# Designing a nanobody against a BrnT family toxin

The target, a BrnT family toxin from a Chloroflexota bacterium: MEFEWDGNKRRINLQKHGLDFADAYQAFTKDAFIIADDREDYGEDRYILLGPMRERIVVIVFTVRDDVIRVISMRQANKRERKSYVQRRYGTNR

The starting nanobody, numbered sequentially along its chain: QVQLVESGGGLVQAGDSLRVSCAGSGFTFRVAGLGWFRQAPGKEREFVASINFNGDTKYADSVRGRFTISRDNAESMMYLQMNSLKPEDTAVYYCAAGGGFLGALTEPEEYAYWGQGTQVTVSS

This is the structural model for those sequences.
Amino acid sequence: MEFEWDGNKRRINLQKHGLDFADAYQAFTKDAFIIADDREDYGEDRYILLGPMRERIVVIVFTVRDDVIRVISMRQANKRERKSYVQRRYGTNR
Amino acid sequence: QVQLVESGGGLVQAGDSLRVSCAGSGFTFRVAGLGWFRQAPGKEREFVASINFNGDTKYADSVRGRFTISRDNAESMMYLQMNSLKPEDTAVYYCAAGGGFLGALTEPEEYAYWGQGTQVTVSS
Repeated sequence: MEFEWDGNKRRINLQKHGLDFADAYQAFTKDAFIIADDREDYGEDRYILLGPMRERIVVIVFTVRDDVIRVISMRQANKRERKSYVQRRYGTNR
Repeated sequence: QVQLVESGGGLVQAGDSLRVSCAGSGFTFRVAGLGWFRQAPGKEREFVASINFNGDTKYADSVRGRFTISRDNAESMMYLQMNSLKPEDTAVYYCAAGGGFLGALTEPEEYAYWGQGTQVTVSS
């Protein structure tokens, strides 16, 4: 699986969130949850990953180009997102 | 709009090998979790194998070591290589796609899209 990103966005994201796009591959596992990102019209298909990376839950916005995952942003999940992840992964079917 | 089309089924002898294929279209194949299920006459549909977007696999105990699931993201194809076939493997084989999680999904309810099935018959 191959990953790519814009170098300037990688630098800004690292400064802002303390997370390096180069580590994003660690979150693309069986425990990750992916949905379409339709919050805006981006002119391309975008996706949101919510999943564990080491000892944290991360949120990664990405697209797929020619079978390469292009990372757009990466941050820690907030409290609501972590709760949603736990509920989706381990919750009841009510 | 979403389509999954199985092919490659047929009649074989016990001990033979067979490869079934699944062509996917109308969705982002690259990030989908994929699976094979089978249904013998009078039985419920059962899990055979699954593969997540990252290539991690899971197998039912009854096929482990004999069957191999794989995916070709460039061609939007999933495969099931079935070796050392037994009469008990006789079933309609279905490919499935979707779900929210990238994990190796084993429950039919976790898949959003299904193919029409391809018959595999193993004679003794």

Every structure and outcome here is computed, with nothing measured in an assay.

## Round 1: N54->S, G100->L, F101->L

Problem: What happens to binding when the nanobody carries N54->S, G100->L and F101->L?

Solution: Predicted binding deteriorates. The replacements shorten a CDR2 side chain and put adjacent leucines in CDR3. Neither design can be placed reliably on the target, so contacts cannot explain the difference. The starting nanobody remains the baseline.

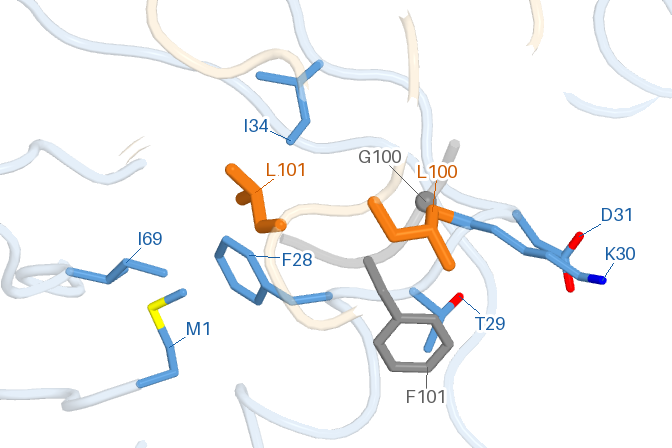
F101->L and G100->L with target F28, T29 and I34, showing old side chains in gray, new ones in orange and target residues in blue. Dashes in these pictures mark polar contacts in a single prediction; the text follows the consensus of the predictions, so the two can differ.

## Round 2: F53->Y, L102->V

Problem: What do F53->Y and L102->V mean for binding?

Solution: Decline, according to the prediction. Binder position 53 in CDR2 gains a hydroxyl, while 102 in CDR3 gets shorter. The binding mode remains uncertain, leaving the cause open, and neither replacement is kept.

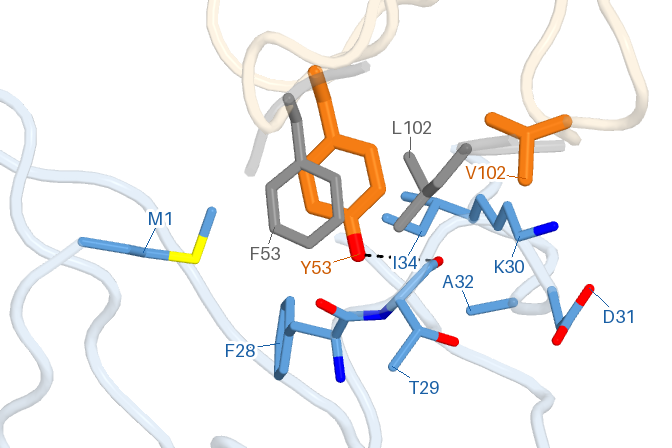
F53->Y and L102->V with target M1, F28 and I34.

## Round 3: F101->W, L102->I

Problem: Can I order F101->W with L102->I without worrying about losing binding?

Solution: Yes, binding is expected to improve, and this becomes the baseline. CDR3 now has a defined site. Binder W101 rests against target D31, A32 and F33, and the helical residues Y85, R88 and R89. Binder I102 meets target F28, T29, A32 and I34, forming a backbone hydrogen bond with A32.

Tryptophan's broad ring plausibly bridges strand and helix, while beta-branched isoleucine may favor an extended backbone. Because they arrive together, neither gets sole credit.

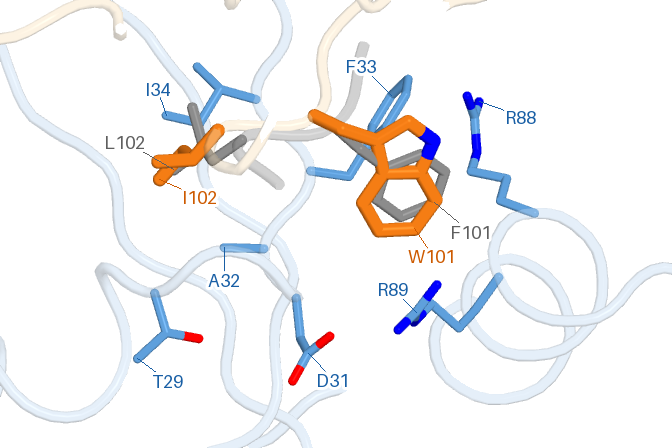
F101->W and L102->I with target A32, F33, I34, R88 and R89.

## Round 4: F53->I, G103->A

Problem: How does binding respond to F53->I and G103->A?

Solution: Predicted binding deteriorates sharply, so the baseline stands. Binder F53 lies against a hydrophobic patch of target M1, F28, I34 and I69, while binder G103 grazes target K30. The variant has no dependable placement. Isoleucine may cover that patch poorly, or alanine may restrict a turn that needs glycine.

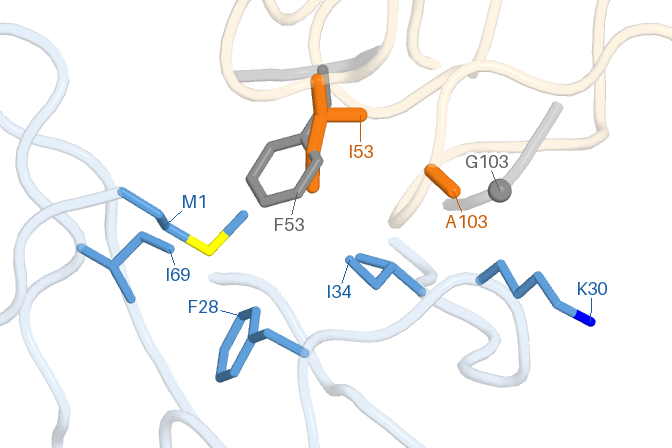
F53->I and G103->A overlaid on the earlier pose, with target M1, F28, K30 and I34.

## Round 5: V31->L, L105->G

Problem: Which word sums up the effect of V31->L and L105->G on binding?

Solution: Decline is the prediction, and both are discarded. In the baseline, CDR1's V31 sits against target I34 and Y47, and CDR3's L105 against target K30. Leucine may crowd the first site, and glycine removes the side chain at the second, but the variant's position is too uncertain to tell.

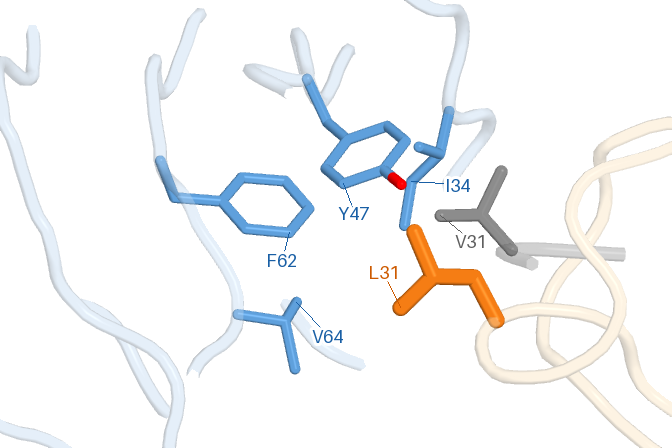
V31->L with target I34, Y47, F62 and V64.

## Round 6: V31->M, L105->Q

Problem: Can I order V31->M with L105->Q and expect to keep binding?

Solution: No, binding is predicted to drop, and the baseline stays. Binder M31 keeps target I34 but trades Y47 for F62. Polar Q105 gives up leucine's contact with target K30, and binder R30 also leaves target Y47. A looser hold on that tyrosine may contribute.

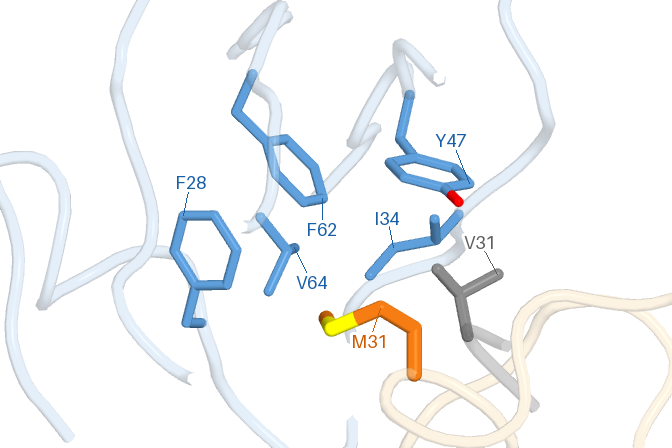
V31->M with target I34, Y47 and F62.

## Round 7: T28->F, G100->I, I102->V

Problem: What happens to binding with T28->F, G100->I and I102->V?

Solution: Predicted binding falls steeply, and nothing carries forward. Binder T28 only skims target A36 and Y47, but binder G100 and I102 hydrogen-bond to the backbone of target I34 and A32, respectively. The variant has no clear binding mode. Bulk at 100 could disturb this pairing, and valine offers less hydrophobic surface at 102.

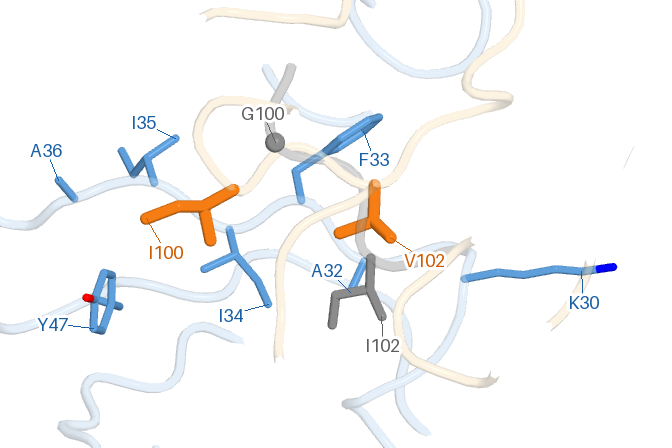
I102->V and G100->I with target A32, F33 and I34.

## Round 8: V31->P, F53->I, G103->K

Problem: What is the binding consequence of V31->P, F53->I and G103->K?

Solution: Decline, predicted to be large, so the baseline holds. Binder V31 and F53 both touch target I34, and binder G103 lies beside target K30. Proline may distort CDR1, isoleucine removes an aromatic ring, and lysine could repel target K30. Without a reliable structure, these remain guesses.

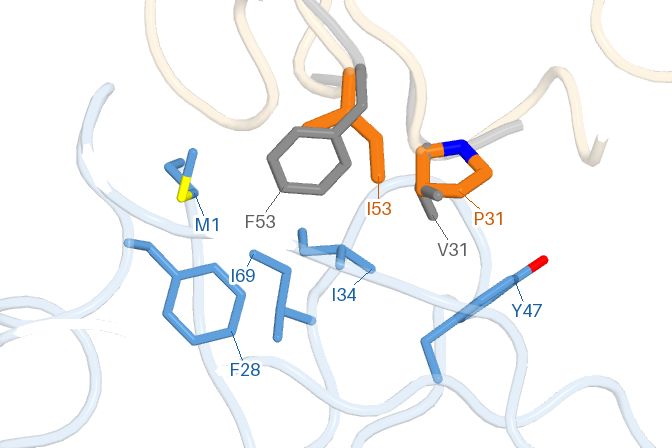
F53->I and V31->P overlaid on the earlier pose, with target F28, I34 and Y47.

## Round 9: R30->K, F53->M, N54->L

Problem: Can I order R30->K, F53->M and N54->L without sacrificing binding?

Solution: Yes, predicted binding improves, and all three join the baseline. Where binder R30 meets target Y47 and V64, lysine reaches V64 and I69 and forms a salt bridge with D67. Binder M53 keeps target M1, F28 and I34 but loses I69. At 54, leucine adds target F28 and T29 to asparagine's contact with M1, plausibly suiting this largely nonpolar patch better.

Nearby, binder T28 gains hydrogen bonds to target D45 and Y47 and contact with V64, while binder V31 releases target I34.

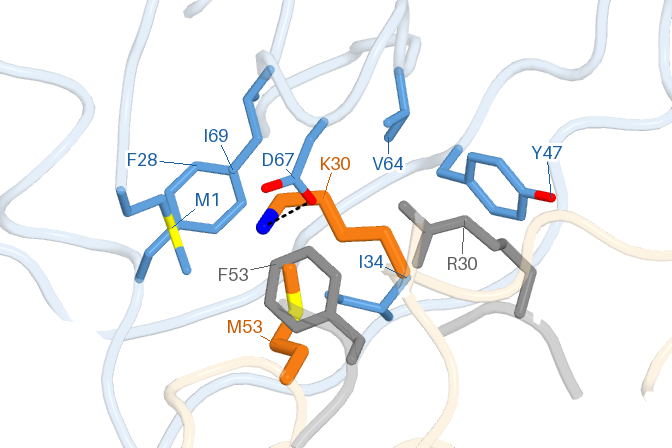
F53->M and R30->K with target F28, I34, V64 and D67.

## Round 10: T28->P, T106->R

Problem: What do T28->P and T106->R do to binding?

Solution: Predicted binding improves, giving a new baseline. Binder P28 only brushes target Y47, surrendering threonine's hydrogen bonds, and binder K30 loses its salt bridge. Position 106 makes no lasting contact before or after. However, binder V31 regains target I34, and binder M53 adds target F62 and I69. Better hydrophobic packing may outweigh the polar losses.

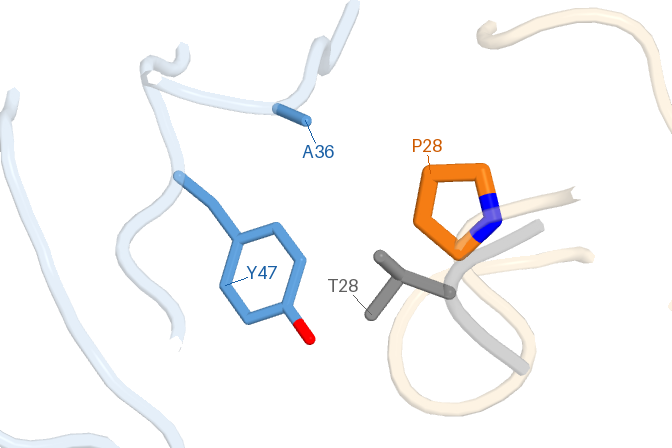
T28->P with target A36 and Y47, the old binder overlaid on the new pose.

## Round 11: K30->L, I102->T, A104->F

Problem: What verdict describes binding after K30->L, I102->T and A104->F?

Solution: Decline, a steep one in the prediction, and the baseline is retained. Binder K30 and A104 touch the target only lightly, whereas I102 nestles among target F28, T29, K30, A32 and I34. Threonine may be too small and polar there, although the variant's placement is unresolved and its other replacements could matter.

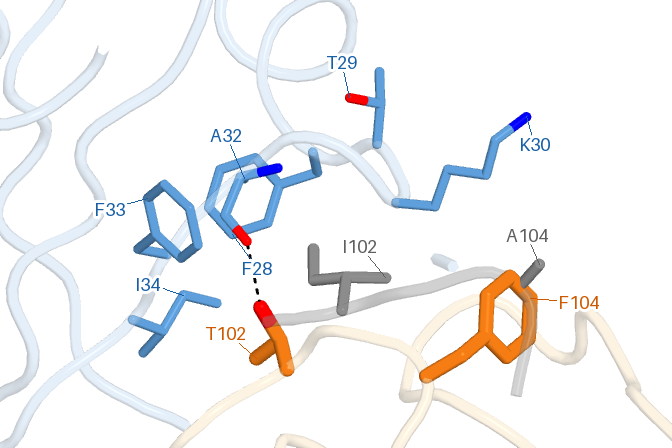
I102->T and A104->F with target F28, K30 and I34.

## Round 12: K30->L, L54->F

Problem: Can I order K30->L with L54->F without risking binding?

Solution: No, binding is expected to drop sharply, so neither stays. In the baseline, binder K30 skims target Y47 and V64, and binder L54 lies against target M1 and F28. The variant cannot be positioned with confidence. Phenylalanine may be too bulky at 54, or leucine may suit the interface's edge less well than lysine.

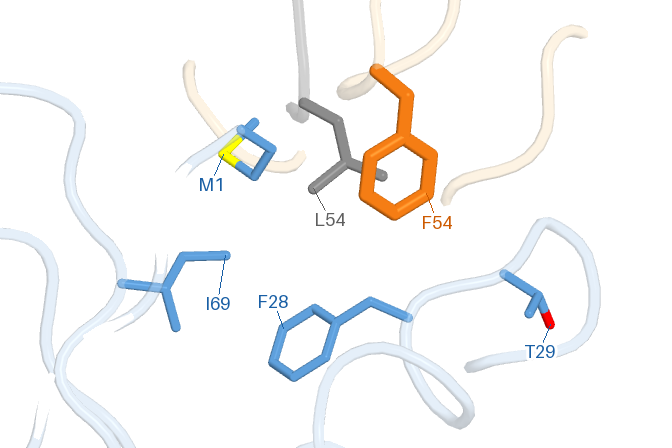
L54->F with target M1, F28 and T29.

## Round 13: G100->S, I102->P, G103->N

Problem: How does binding change with G100->S, I102->P and G103->N?

Solution: Predicted binding deteriorates greatly, leaving the baseline unchanged. These binder positions form backbone hydrogen bonds with target I34, A32 and K30, respectively. Proline lacks an amide hydrogen, and replacing the glycines limits the loop's shapes. Disrupted pairing could explain why no convincing complex emerges.

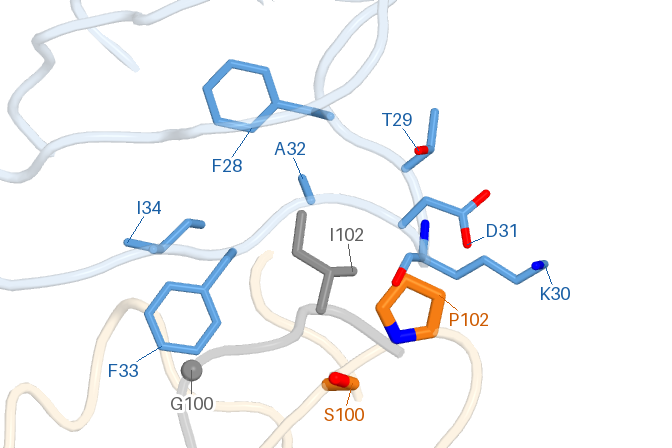
I102->P and G100->S overlaid on the earlier pose, with target K30, A32 and I34.

## Round 14: L54->I, G99->W, I102->N

Problem: How does binding fare with L54->I, G99->W and I102->N?

Solution: Decline, computed to be severe, and all are dropped. Isoleucine reshapes the side chain facing target M1 and F28, tryptophan adds bulk where binder G99 grazes target F33, and asparagine brings a polar amide toward target F28 and I34. Any could hurt, and the variant's contacts are too uncertain to separate them.

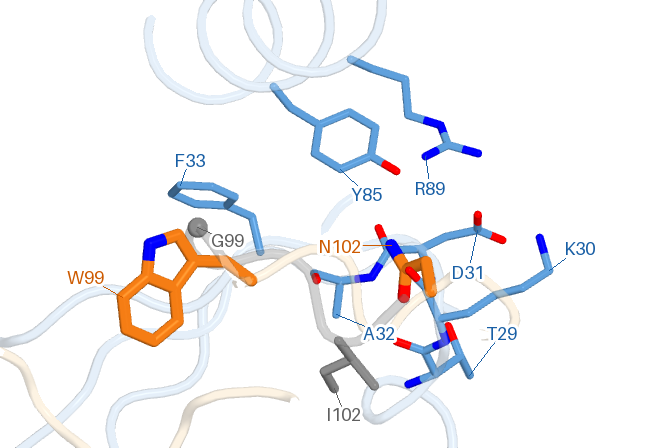
I102->N and G99->W overlaid on the earlier pose, with target A32, F33 and Y85.

## Round 15: K58->E, G99->E, A112->Q

Problem: Can I order K58->E, G99->E and A112->Q without giving up binding?

Solution: Yes, binding is predicted to improve, and this becomes the baseline. CDR2's K58 has no steady partner, but E58 forms a salt bridge with target K30. Binder E99 and Q112 make no persistent contact. Elsewhere, binder K30 settles against target V64, and binder M53 leaves target I69. The charge reversal at 58 is the likeliest contributor, though it is not tested alone.

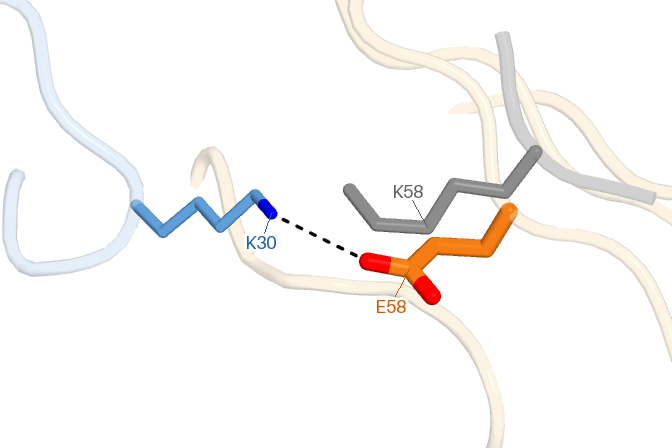
K58->E with target K30.

## Round 16: I102->F, G103->N, A104->G

Problem: What becomes of binding with I102->F, G103->N and A104->G?

Solution: Predicted binding weakens dramatically, so the baseline stands. Binder F102 still meets target F28, T29 and I34, but the backbone bonds to target A32 and K30 disappear, and binder N103 and G104 are disengaged. Binder M53 loses target I34, and framework N73 loses its hydrogen bond to target D67. The altered loop apparently no longer lies snugly along the target.

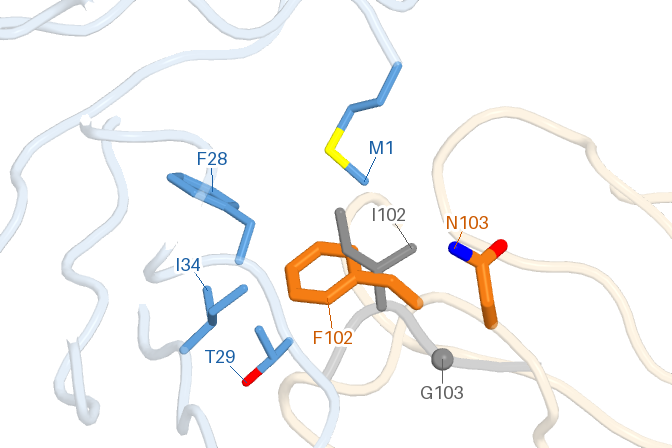
I102->F and G103->N with target F28, T29 and I34, the old binder overlaid on the new pose.

## Round 17: P28->Q, G103->E, A104->F

Problem: Which word captures the binding effect of P28->Q, G103->E and A104->F?

Solution: Decline, by a wide predicted margin, and none is adopted. Binder Q28 adds a hydrogen bond to target Y47, while binder F104 finds no stable partner. Binder E103 forms a salt bridge with target R94 and touches target K30, but lacks glycine's backbone bond to it. The new polar contacts seemingly cannot compensate for the changes in CDR3.

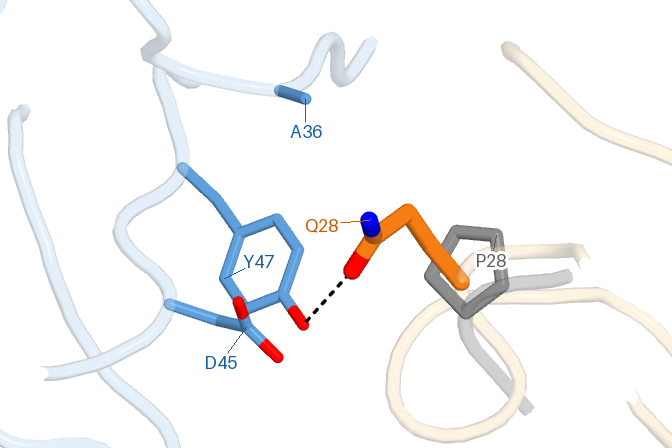
P28->Q with target A36, D45 and Y47.

## Round 18: V31->E, L54->T, D56->A

Problem: Can I order V31->E, L54->T and D56->A and still preserve binding?

Solution: No, predicted binding drops heavily, and the baseline stays. Binder V31 rests on target Y47, binder L54 on target F28 and T29, and binder D56 brushes target K30. The variant lacks a trustworthy placement, perhaps because it makes hydrophobic contact points polar and removes a negative charge near that lysine.

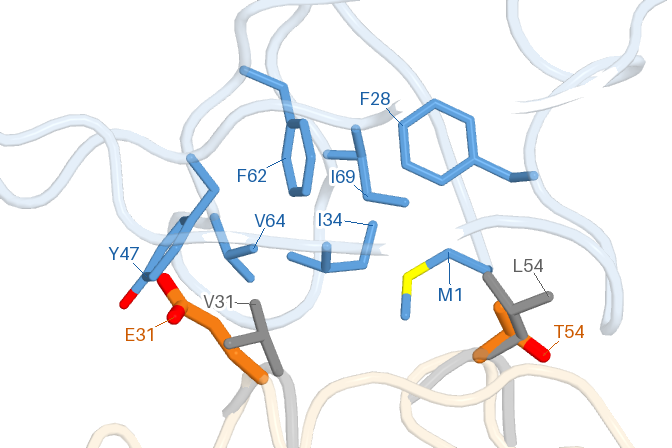
L54->T and V31->E overlaid on the earlier pose, with target F28, I34 and Y47.

## What this target wants from a binder

The best design comes from round 15 and also carries the replacements from rounds 3, 9 and 10. It is predicted to bind far better than the start, with a confidently modelled interface.

Its sequence: QVQLVESGGGLVQAGDSLRVSCAGSGFPFKVAGLGWFRQAPGKEREFVASINMLGDTEYADSVRGRFTISRDNAESMMYLQMNSLKPEDTAVYYCAAGEGWIGALREPEEYQYWGQGTQVTVSS

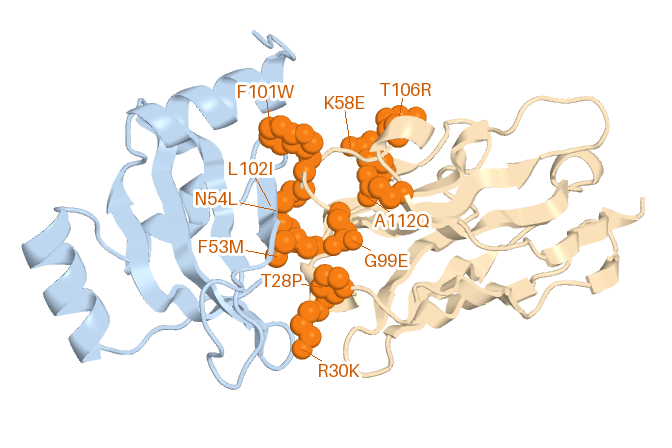
The final complex, with the target pale blue, the binder pale orange and side chains that differ from the start as orange spheres.

The predictions favor a CDR3 that pairs with the target's backbone, using binder G100, I102 and G103 against target I34, A32 and K30. That means glycine at 100 and 103, a large aromatic at 101 between target F33 and the helix, and isoleucine at 102 facing target F28 and I34.

Around this core, they favor moderately sized hydrophobic side chains: binder M53 on target I34 and F62, binder L54 on target F28 and T29, and binder P28 and V31 on target Y47. At the edges, the binder's acidic E58 complements target K30, its N73 hydrogen-bonds to target D67, and its own K30 meets target V64.

They argue against replacing G100 or G103, swapping I102 for smaller, polar, aromatic or proline residues, lengthening or charging V31, and trading backbone pairing for a salt bridge. Since every round combines replacements, these preferences are inferences about individual positions.